Q: A lone tryptophan sits in a loop of the binding site on this target, avidin from Parashewanella. What suits it and its neighbors?

The target sequence: MKRLFHIAIFALSFTSLNTFCQSNFGARRLIGTWKNERGSTLTITQTENDDFIGTFITAVADTKSCIGYPIPFKGSSNGNALAISMSLKDCGSPTTIAMVGNVSKDNKTLDTIYLVQNKGLDSWKARITGHDLYFNVN

The starting 65-residue minibinder: DDDDYTYTIDDLLSFFGSREELLEFLKKAYKFFKSLENATTNEDDRKYYKEFREFIQQLLAAFII

This is the structural model for those sequences.
């Protein structure tokens, strides 16, 4: 008459183990899709320690061939801090983008400052900066 | 230096009601300065129109995010 008791104890043990599995992998907690207010996405697909790669897809662009076009990016993390770089040449934009950001403690938001640089322009005047906020869609 | 200029999209958005309004303004300004650049016969004026057009083009590039 103790089989139901042993099953309940075993089930509780499994739930505790699942909670611990996510905290031990460098950049792995960043894997997933991060979406800004305009619908553009940073999708982190693979990590190696604190380094990561993924795909940027913009929902908005002056260069129409870039809308919906998957652009590869590379990045590095240090705790909740990260940096990302990408080139948009493959979709016909003259642009490179660099970002630095901060991931919230609850892993829900990524707060960024970005730099946009066009090719073929003289000087730092071609460099534009802005602020952008991404939300984890998971 | 007079050439040391950094411009933020966030500062521009503070003067407009929306991202869409800013984008519409920038597209119109691009066409306007491009037209002046093409039409003028004064080389000094053409240089200024080109510089303004190029600056607007850089701001438009930031709408890739």
């Amino acid at each position: 008459m103790k089989r139901l008791f042993h099953i309940a104890i075993f089930a509780l043990s499994f739930t505790s183990l699942n909670t611990f599995c996510q905290s031990n992998f460098g950049a792995r907690r960043l894997i997933g899709t991060w979406k800004n207010e305009r619908g553009s996405t940073l999708t982190i697909t693979q990590t190696e320690n604190d380094d990561f790669i993924g795909t940027f897809i913009t929902a908005v662009a002056d260069t129409k061939s870039c809308i919906g076009y998957p652009i590869p990016f590379k990045g590095s993390s240090n705790g909740n801090a990260l940096a990302i770089s990408m080139s948009l040449k493959d979709c016909g934009s003259p642009t490179t983008i660099a970002m630095v950001g901060n991931v919230s403690k609850d892993n829900k938001t990524l707060d960024t400052i970005y730099l946009v640089q066009n090719k073929g322009l003289d000087s730092w005047k071609a460099r534009i900066t802005g602020h952008d906020l991404y939300f984890n869609v998971n | 230096d007079d050439d040391d200029y950094t411009y933020t999209i966030d500062d521009l958005l503070s003067f407009f009601g929306s991202r869409e309004e800013l984008l519409e303004f920038l597209k119109k300004a691009y066409k306007f300065f491009k037209s002046l650049e093409n039409a003028t016969t004064n080389e000094d004026d053409r240089k200024y129109y080109k510089e303004f057009r190029e600056f607007i083009q850089q701001l438009l590039a930031a709408f890739i995010i």

A: Every structure and outcome here is computed, so all claims about binding are predictions rather than measurements. Each step mutates the binder and is compared with the parent sequence, the best design so far.

Q: What comes of phenylalanine in place of Tyr5, glutamate in place of Tyr7, glutamine in place of Arg19 and alanine in place of Leu60?

A: Predicted binding is weaker. In the parent, strand residue Tyr7 pairs backbones with target Thr129, Tyr5 grazes target Lys125, and helical Arg19 and Leu60 meet target Arg38 and Asp62. The variant cannot be placed reliably, so the cause is unclear.

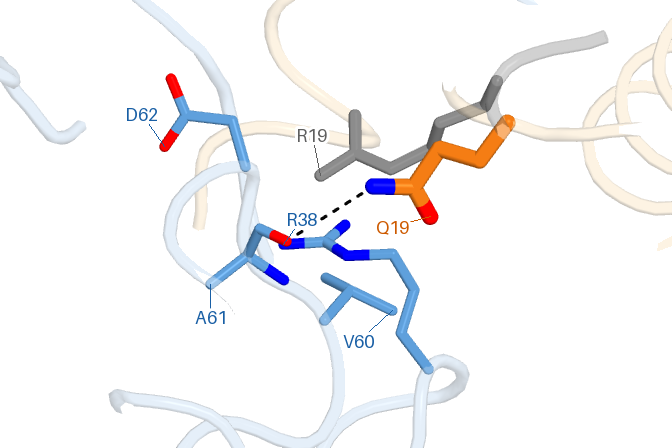
Glutamine in place of Arg19 near target Arg38 and Asp62, with the old side chain gray, the new orange and the target blue. These views use one predicted model apiece and draw its polar contacts as dashes; the discussion ignores those that don't recur across predictions.

Q: And arginine in place of Ile65?

A: This is predicted to diminish binding. The terminal isoleucine rests against target Ile97 and Tyr114, while its backbone hydrogen-bonds to target Asn36, Arg38 and Ser40. Arginine leaves no dependable pose, probably because a long, charged side chain suits that hydrophobic pocket poorly.

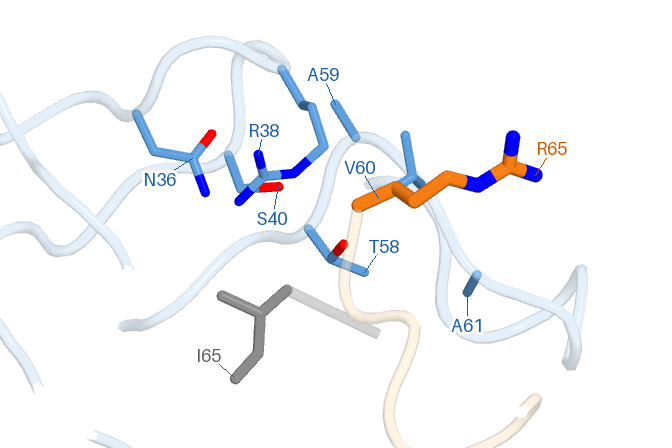
Arginine in place of Ile65, overlaid on the earlier pose, near target Asn36, Arg38 and Ser40.

Q: What about phenylalanine in place of Ala62 and isoleucine in place of Phe63?

A: Predicted binding is about the same, so the parent stays. Both third-helix positions had only faint contacts. Phe62 now reaches target Val116 and Ile128, and Ile63 pairs backbones with target Asp62, but contacts lost by binder Gln58 and Leu59 may offset this.

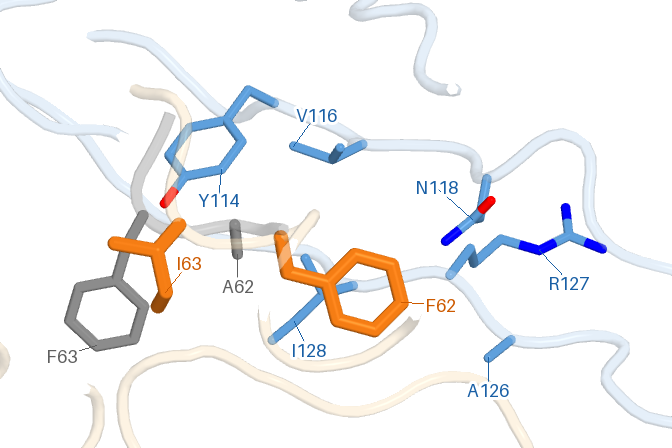
Phenylalanine in place of Ala62 and isoleucine in place of Phe63, with target Val116 and Ile128.

Q: Phenylalanine in place of Asp4, with threonine in place of Ala61?

A: The pair is predicted to be harmless, but is not kept. Where contact was marginal, Phe4 lies against target Lys125 and Arg127, and Thr61 against target Thr95 and Val116. Binder Gln58, however, loses a hydrogen bond.

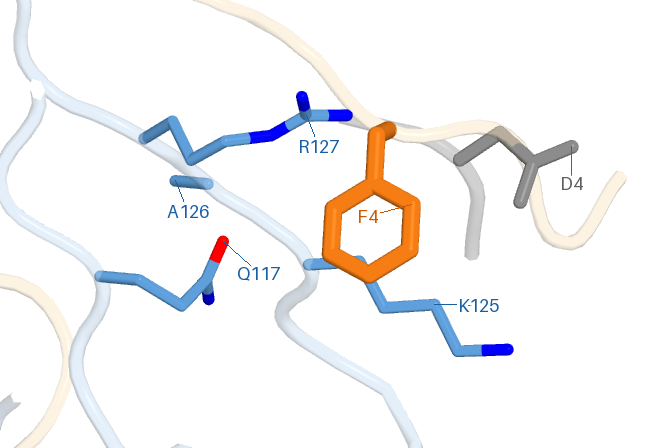
Phenylalanine in place of Asp4, old binder overlaid on the new pose, near target Lys125 and Arg127.

Q: How about methionine in place of Gln58 and isoleucine in place of Phe63?

A: Predicted binding is stronger, and this becomes the parent sequence. The pose shifts, and Ile63 has no lasting contact. Gln58 hydrogen-bonded to the backbone of target Ala126, whereas methionine fits against target Gln117, Asn118, Ala126 and Ile128. A flexible, nonpolar chain may suit that surface, though neither mutation is tested alone.

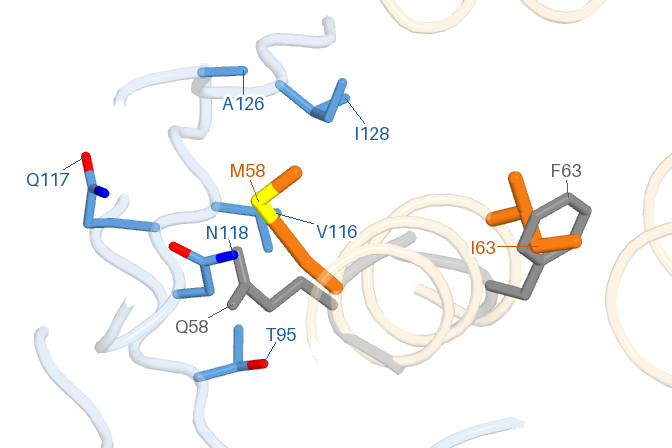
Methionine in place of Gln58 and isoleucine in place of Phe63, old binder overlaid on the new pose, with target Gln117, Asn118 and Ile128.

Q: And methionine in place of Ile64?

A: It is predicted to boost binding and is carried forward. At the end of the third helix, methionine retains contact with target Thr58 and Ile67 and adds a backbone hydrogen bond to target Ser40. An unbranched side chain may let the backbone settle better.

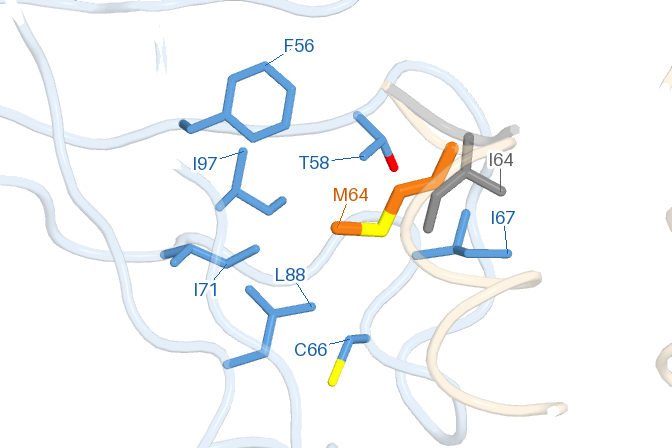
Methionine in place of Ile64, with target Thr58, Cys66 and Ile67.

Q: What does isoleucine in place of Tyr7 do?

A: It gives a poorer predicted binder. Backbone pairing with target Arg127 and Thr129 survives, but packing against target Ala126 disappears, as does a hydrogen bond from binder Thr6. The aromatic side chain apparently adds something beyond strand pairing.

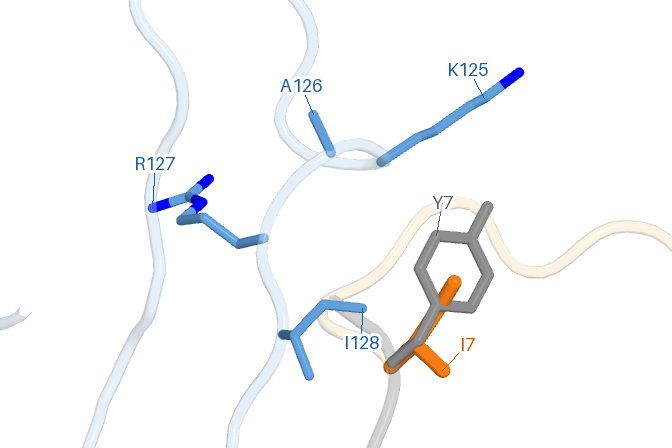
Isoleucine in place of Tyr7, beside target Ala126 and Arg127.

Q: What of phenylalanine in place of Ile9, glutamate in place of Asp11, alanine in place of Gly17 and leucine in place of Ile65?

A: The set is superior by the score and becomes the parent sequence. Leu65 keeps isoleucine's contacts with target Phe56, Ile97 and Tyr114, adding target Met99 and a backbone hydrogen bond to target Arg38. Phe9 covers target Ile128 as before, while Glu11 and Ala17 stay off the interface. Better pocket filling is plausible, but not isolated.

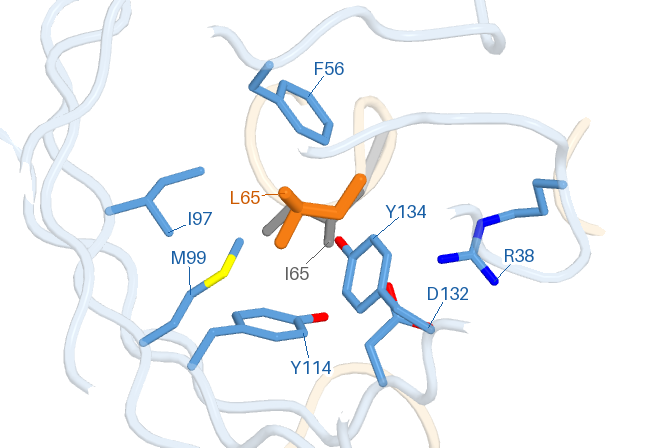
Leucine in place of Ile65, among target Phe56, Ile97, Met99 and Tyr114.

Q: Threonine in place of Lys47, methionine in place of Glu51, leucine in place of Phe55 and tyrosine in place of Leu65?

A: Predicted binding is far weaker, and no trustworthy pose emerges. Tyrosine may overfill leucine's pocket. However, the step also replaces Phe55, which covered target Ala126 and Ile128, and Glu51, which met the target's loop tryptophan, Trp124.

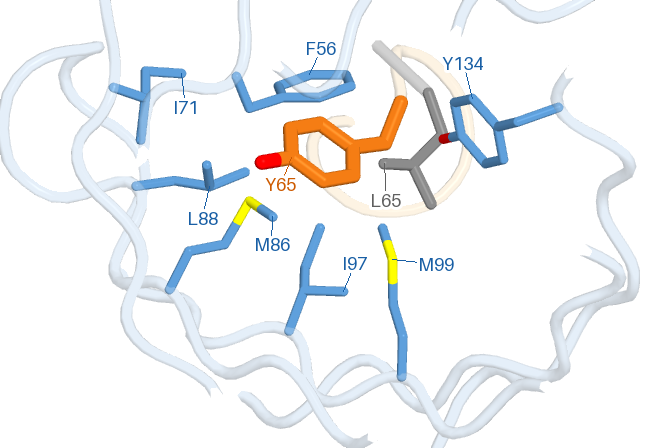
Tyrosine in place of Leu65, overlaid on the earlier pose, among target Phe56, Ile97 and Met99.

Q: And tryptophan in place of Tyr5, with alanine in place of Phe9?

A: Together they are predicted to be very harmful. Trp5 gains backbone pairing with target Lys125, but Ala9, in the first helix, no longer reaches target Ile128, and neither does binder Phe55. Uncovering that hydrophobic residue is a likely cost, though tryptophan could share the blame.

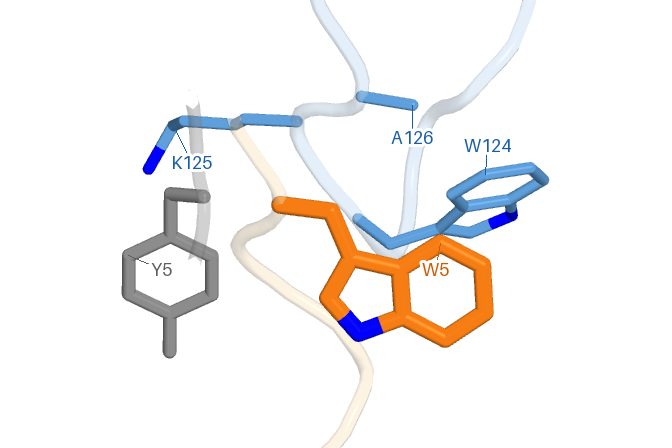
Tryptophan in place of Tyr5, beside target Trp124, Lys125 and Ala126.

Q: How about methionine in place of Leu23, arginine in place of Lys50, histidine in place of Glu51 and valine in place of Phe55?

A: Predicted binding hardly changes, and the parent stays. Met23 adds target Ala61, Arg50 reaches target Leu121, and His51 retains target Trp124. The smaller Val55 only brushes target Ala126 and Ile128, so gains and losses may cancel.

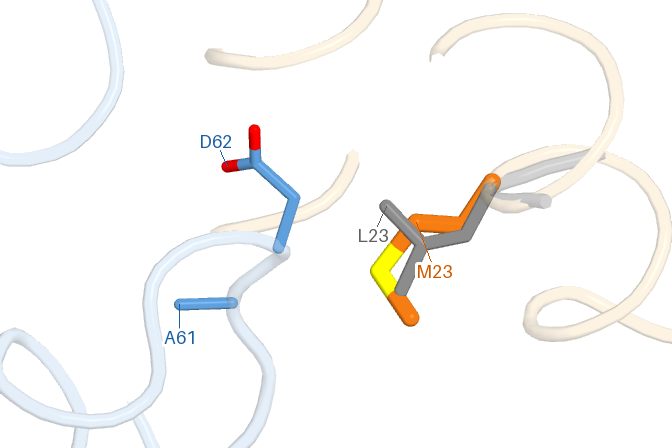
Methionine in place of Leu23, beside target Ala61 and Asp62.

Q: Glutamate in place of Phe32, and arginine in place of Glu51?

A: This is a better predicted binder, and both mutations are kept. Arg51 still leans on target Trp124 but removes a negative charge near target Asp122, plausibly easing repulsion. The earlier methionine and histidine removed it too, though accompanying mutations may have masked any benefit. Binder position 32 has no stable contact either way.

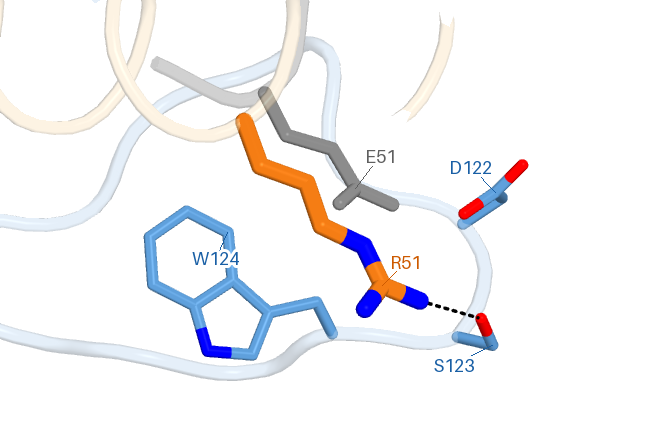
Arginine in place of Glu51, near target Asp122 and Trp124.

Q: What about leucine in place of Asp4 and glutamate in place of Asp10?

A: The variant is about level by the score and is not adopted. Both aspartates merely grazed the target. Leu4 meets target Lys125 and Arg127, while Glu10 touches target Gly130 and hydrogen-bonds to the backbone of target His131. The contacts don't explain the lack of gain.

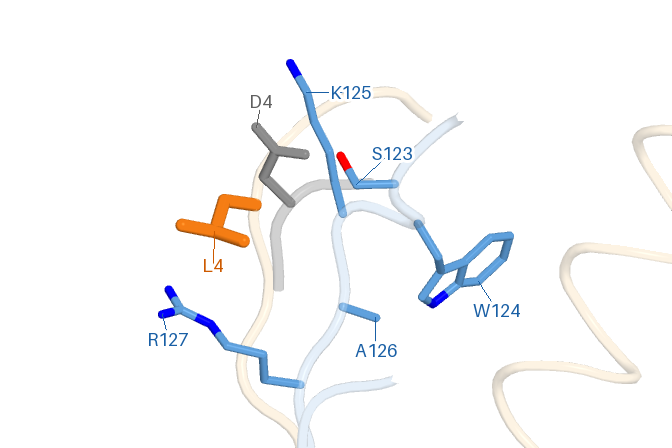
Leucine in place of Asp4, near target Lys125 and Arg127.

Q: And glutamate in place of both Asp3 and Gln57?

A: Predicted binding is essentially unchanged, so neither is kept. Loop position 3 stays off the interface. Glu57 retains target Pro94 and adds a hydrogen bond to target Asn118, while binder Lys27 loses its packing against target Asp62.

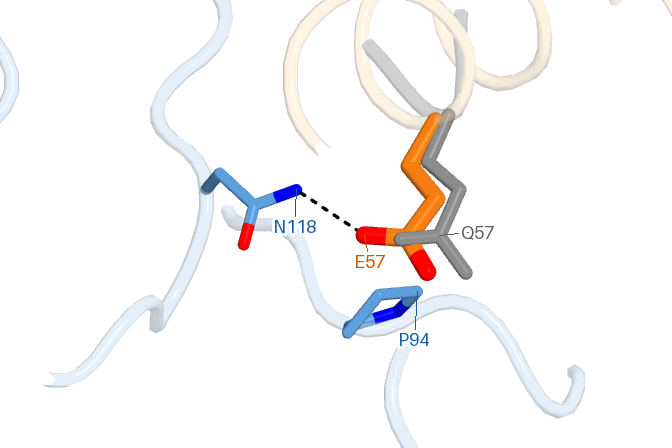
Glutamate in place of Gln57, with target Pro94 and Asn118.

Q: Glutamine in place of Phe15, with arginine in place of Lys50?

A: These are predicted to be harmless, but the parent stands. Position 15 has no persistent target contact. Lys50 skimmed target Gly120, whereas arginine forms a salt bridge with target Asp122, perhaps worth little in competition with water.

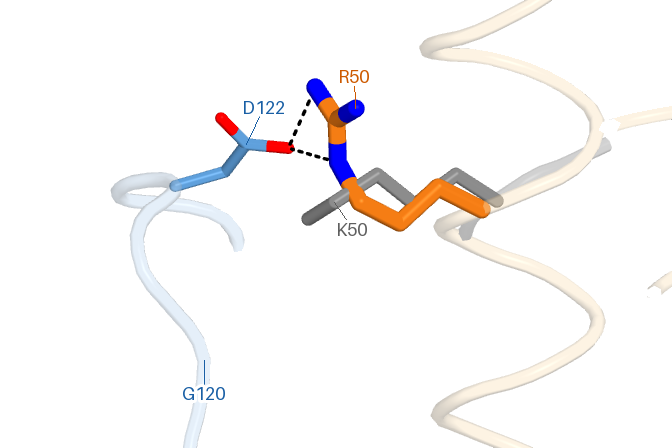
Arginine in place of Lys50, near target Gly120 and Asp122.

Q: What of serine in place of Thr8 and glutamate in place of Asp10?

A: The pair is predicted to be helpful and is kept. Serine, like threonine, just grazes target Thr129. The longer Glu10 lies against target Gly130 and His131 and hydrogen-bonds to the latter's backbone. Since Glu10 brought no gain alongside Leu4, it cannot take sole credit.

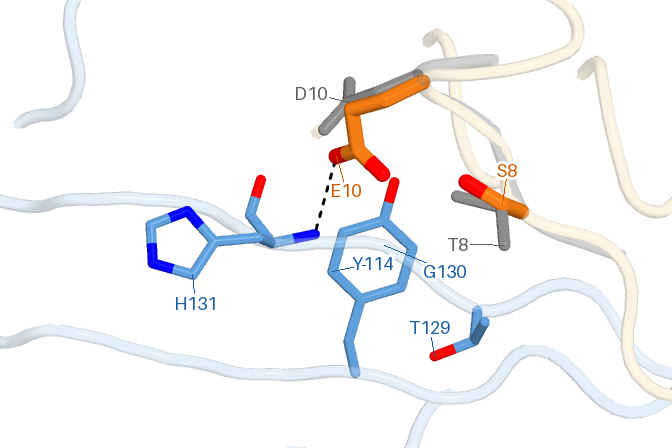
Glutamate in place of Asp10 and serine in place of Thr8, with target Thr129, Gly130 and His131.

Q: Which design is best overall?

A: That latest parent, a far better predicted binder than the start, with a confidently modelled interface: DDDDYTYSFEELLSFFASREELLEFLKKAYKEFKSLENATTNEDDRKYYKRFREFIQMLLAAIML

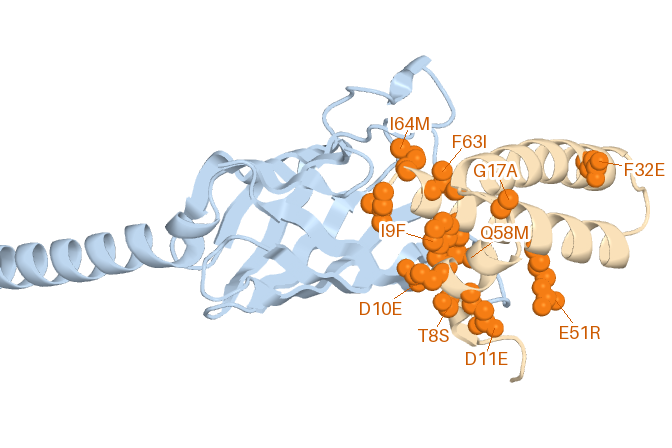
The final complex, with the target pale blue, the binder pale orange and side chains that differ from the start as orange spheres.

Q: What does this target want from a binder?

A: The predictions favor backbone pairing from binder positions 5, 7 and 9 to target Arg127 and Thr129, with tyrosine at 7 and large hydrophobic residues at 9 and 55 covering target Ile128. They favor methionine at 64 and an aliphatic residue at 65, with leucine filling the pocket of target Phe56, Ile97, Met99 and Tyr114.

Binder Met58, Arg51 beside target Trp124, and Glu10 beside target His131 also look favorable, though each arrived with another mutation. The predictions argue against arginine at 65 and isoleucine at 7 and, less certainly, against tyrosine at 65, alanine at 9 and a negative charge near target Asp122.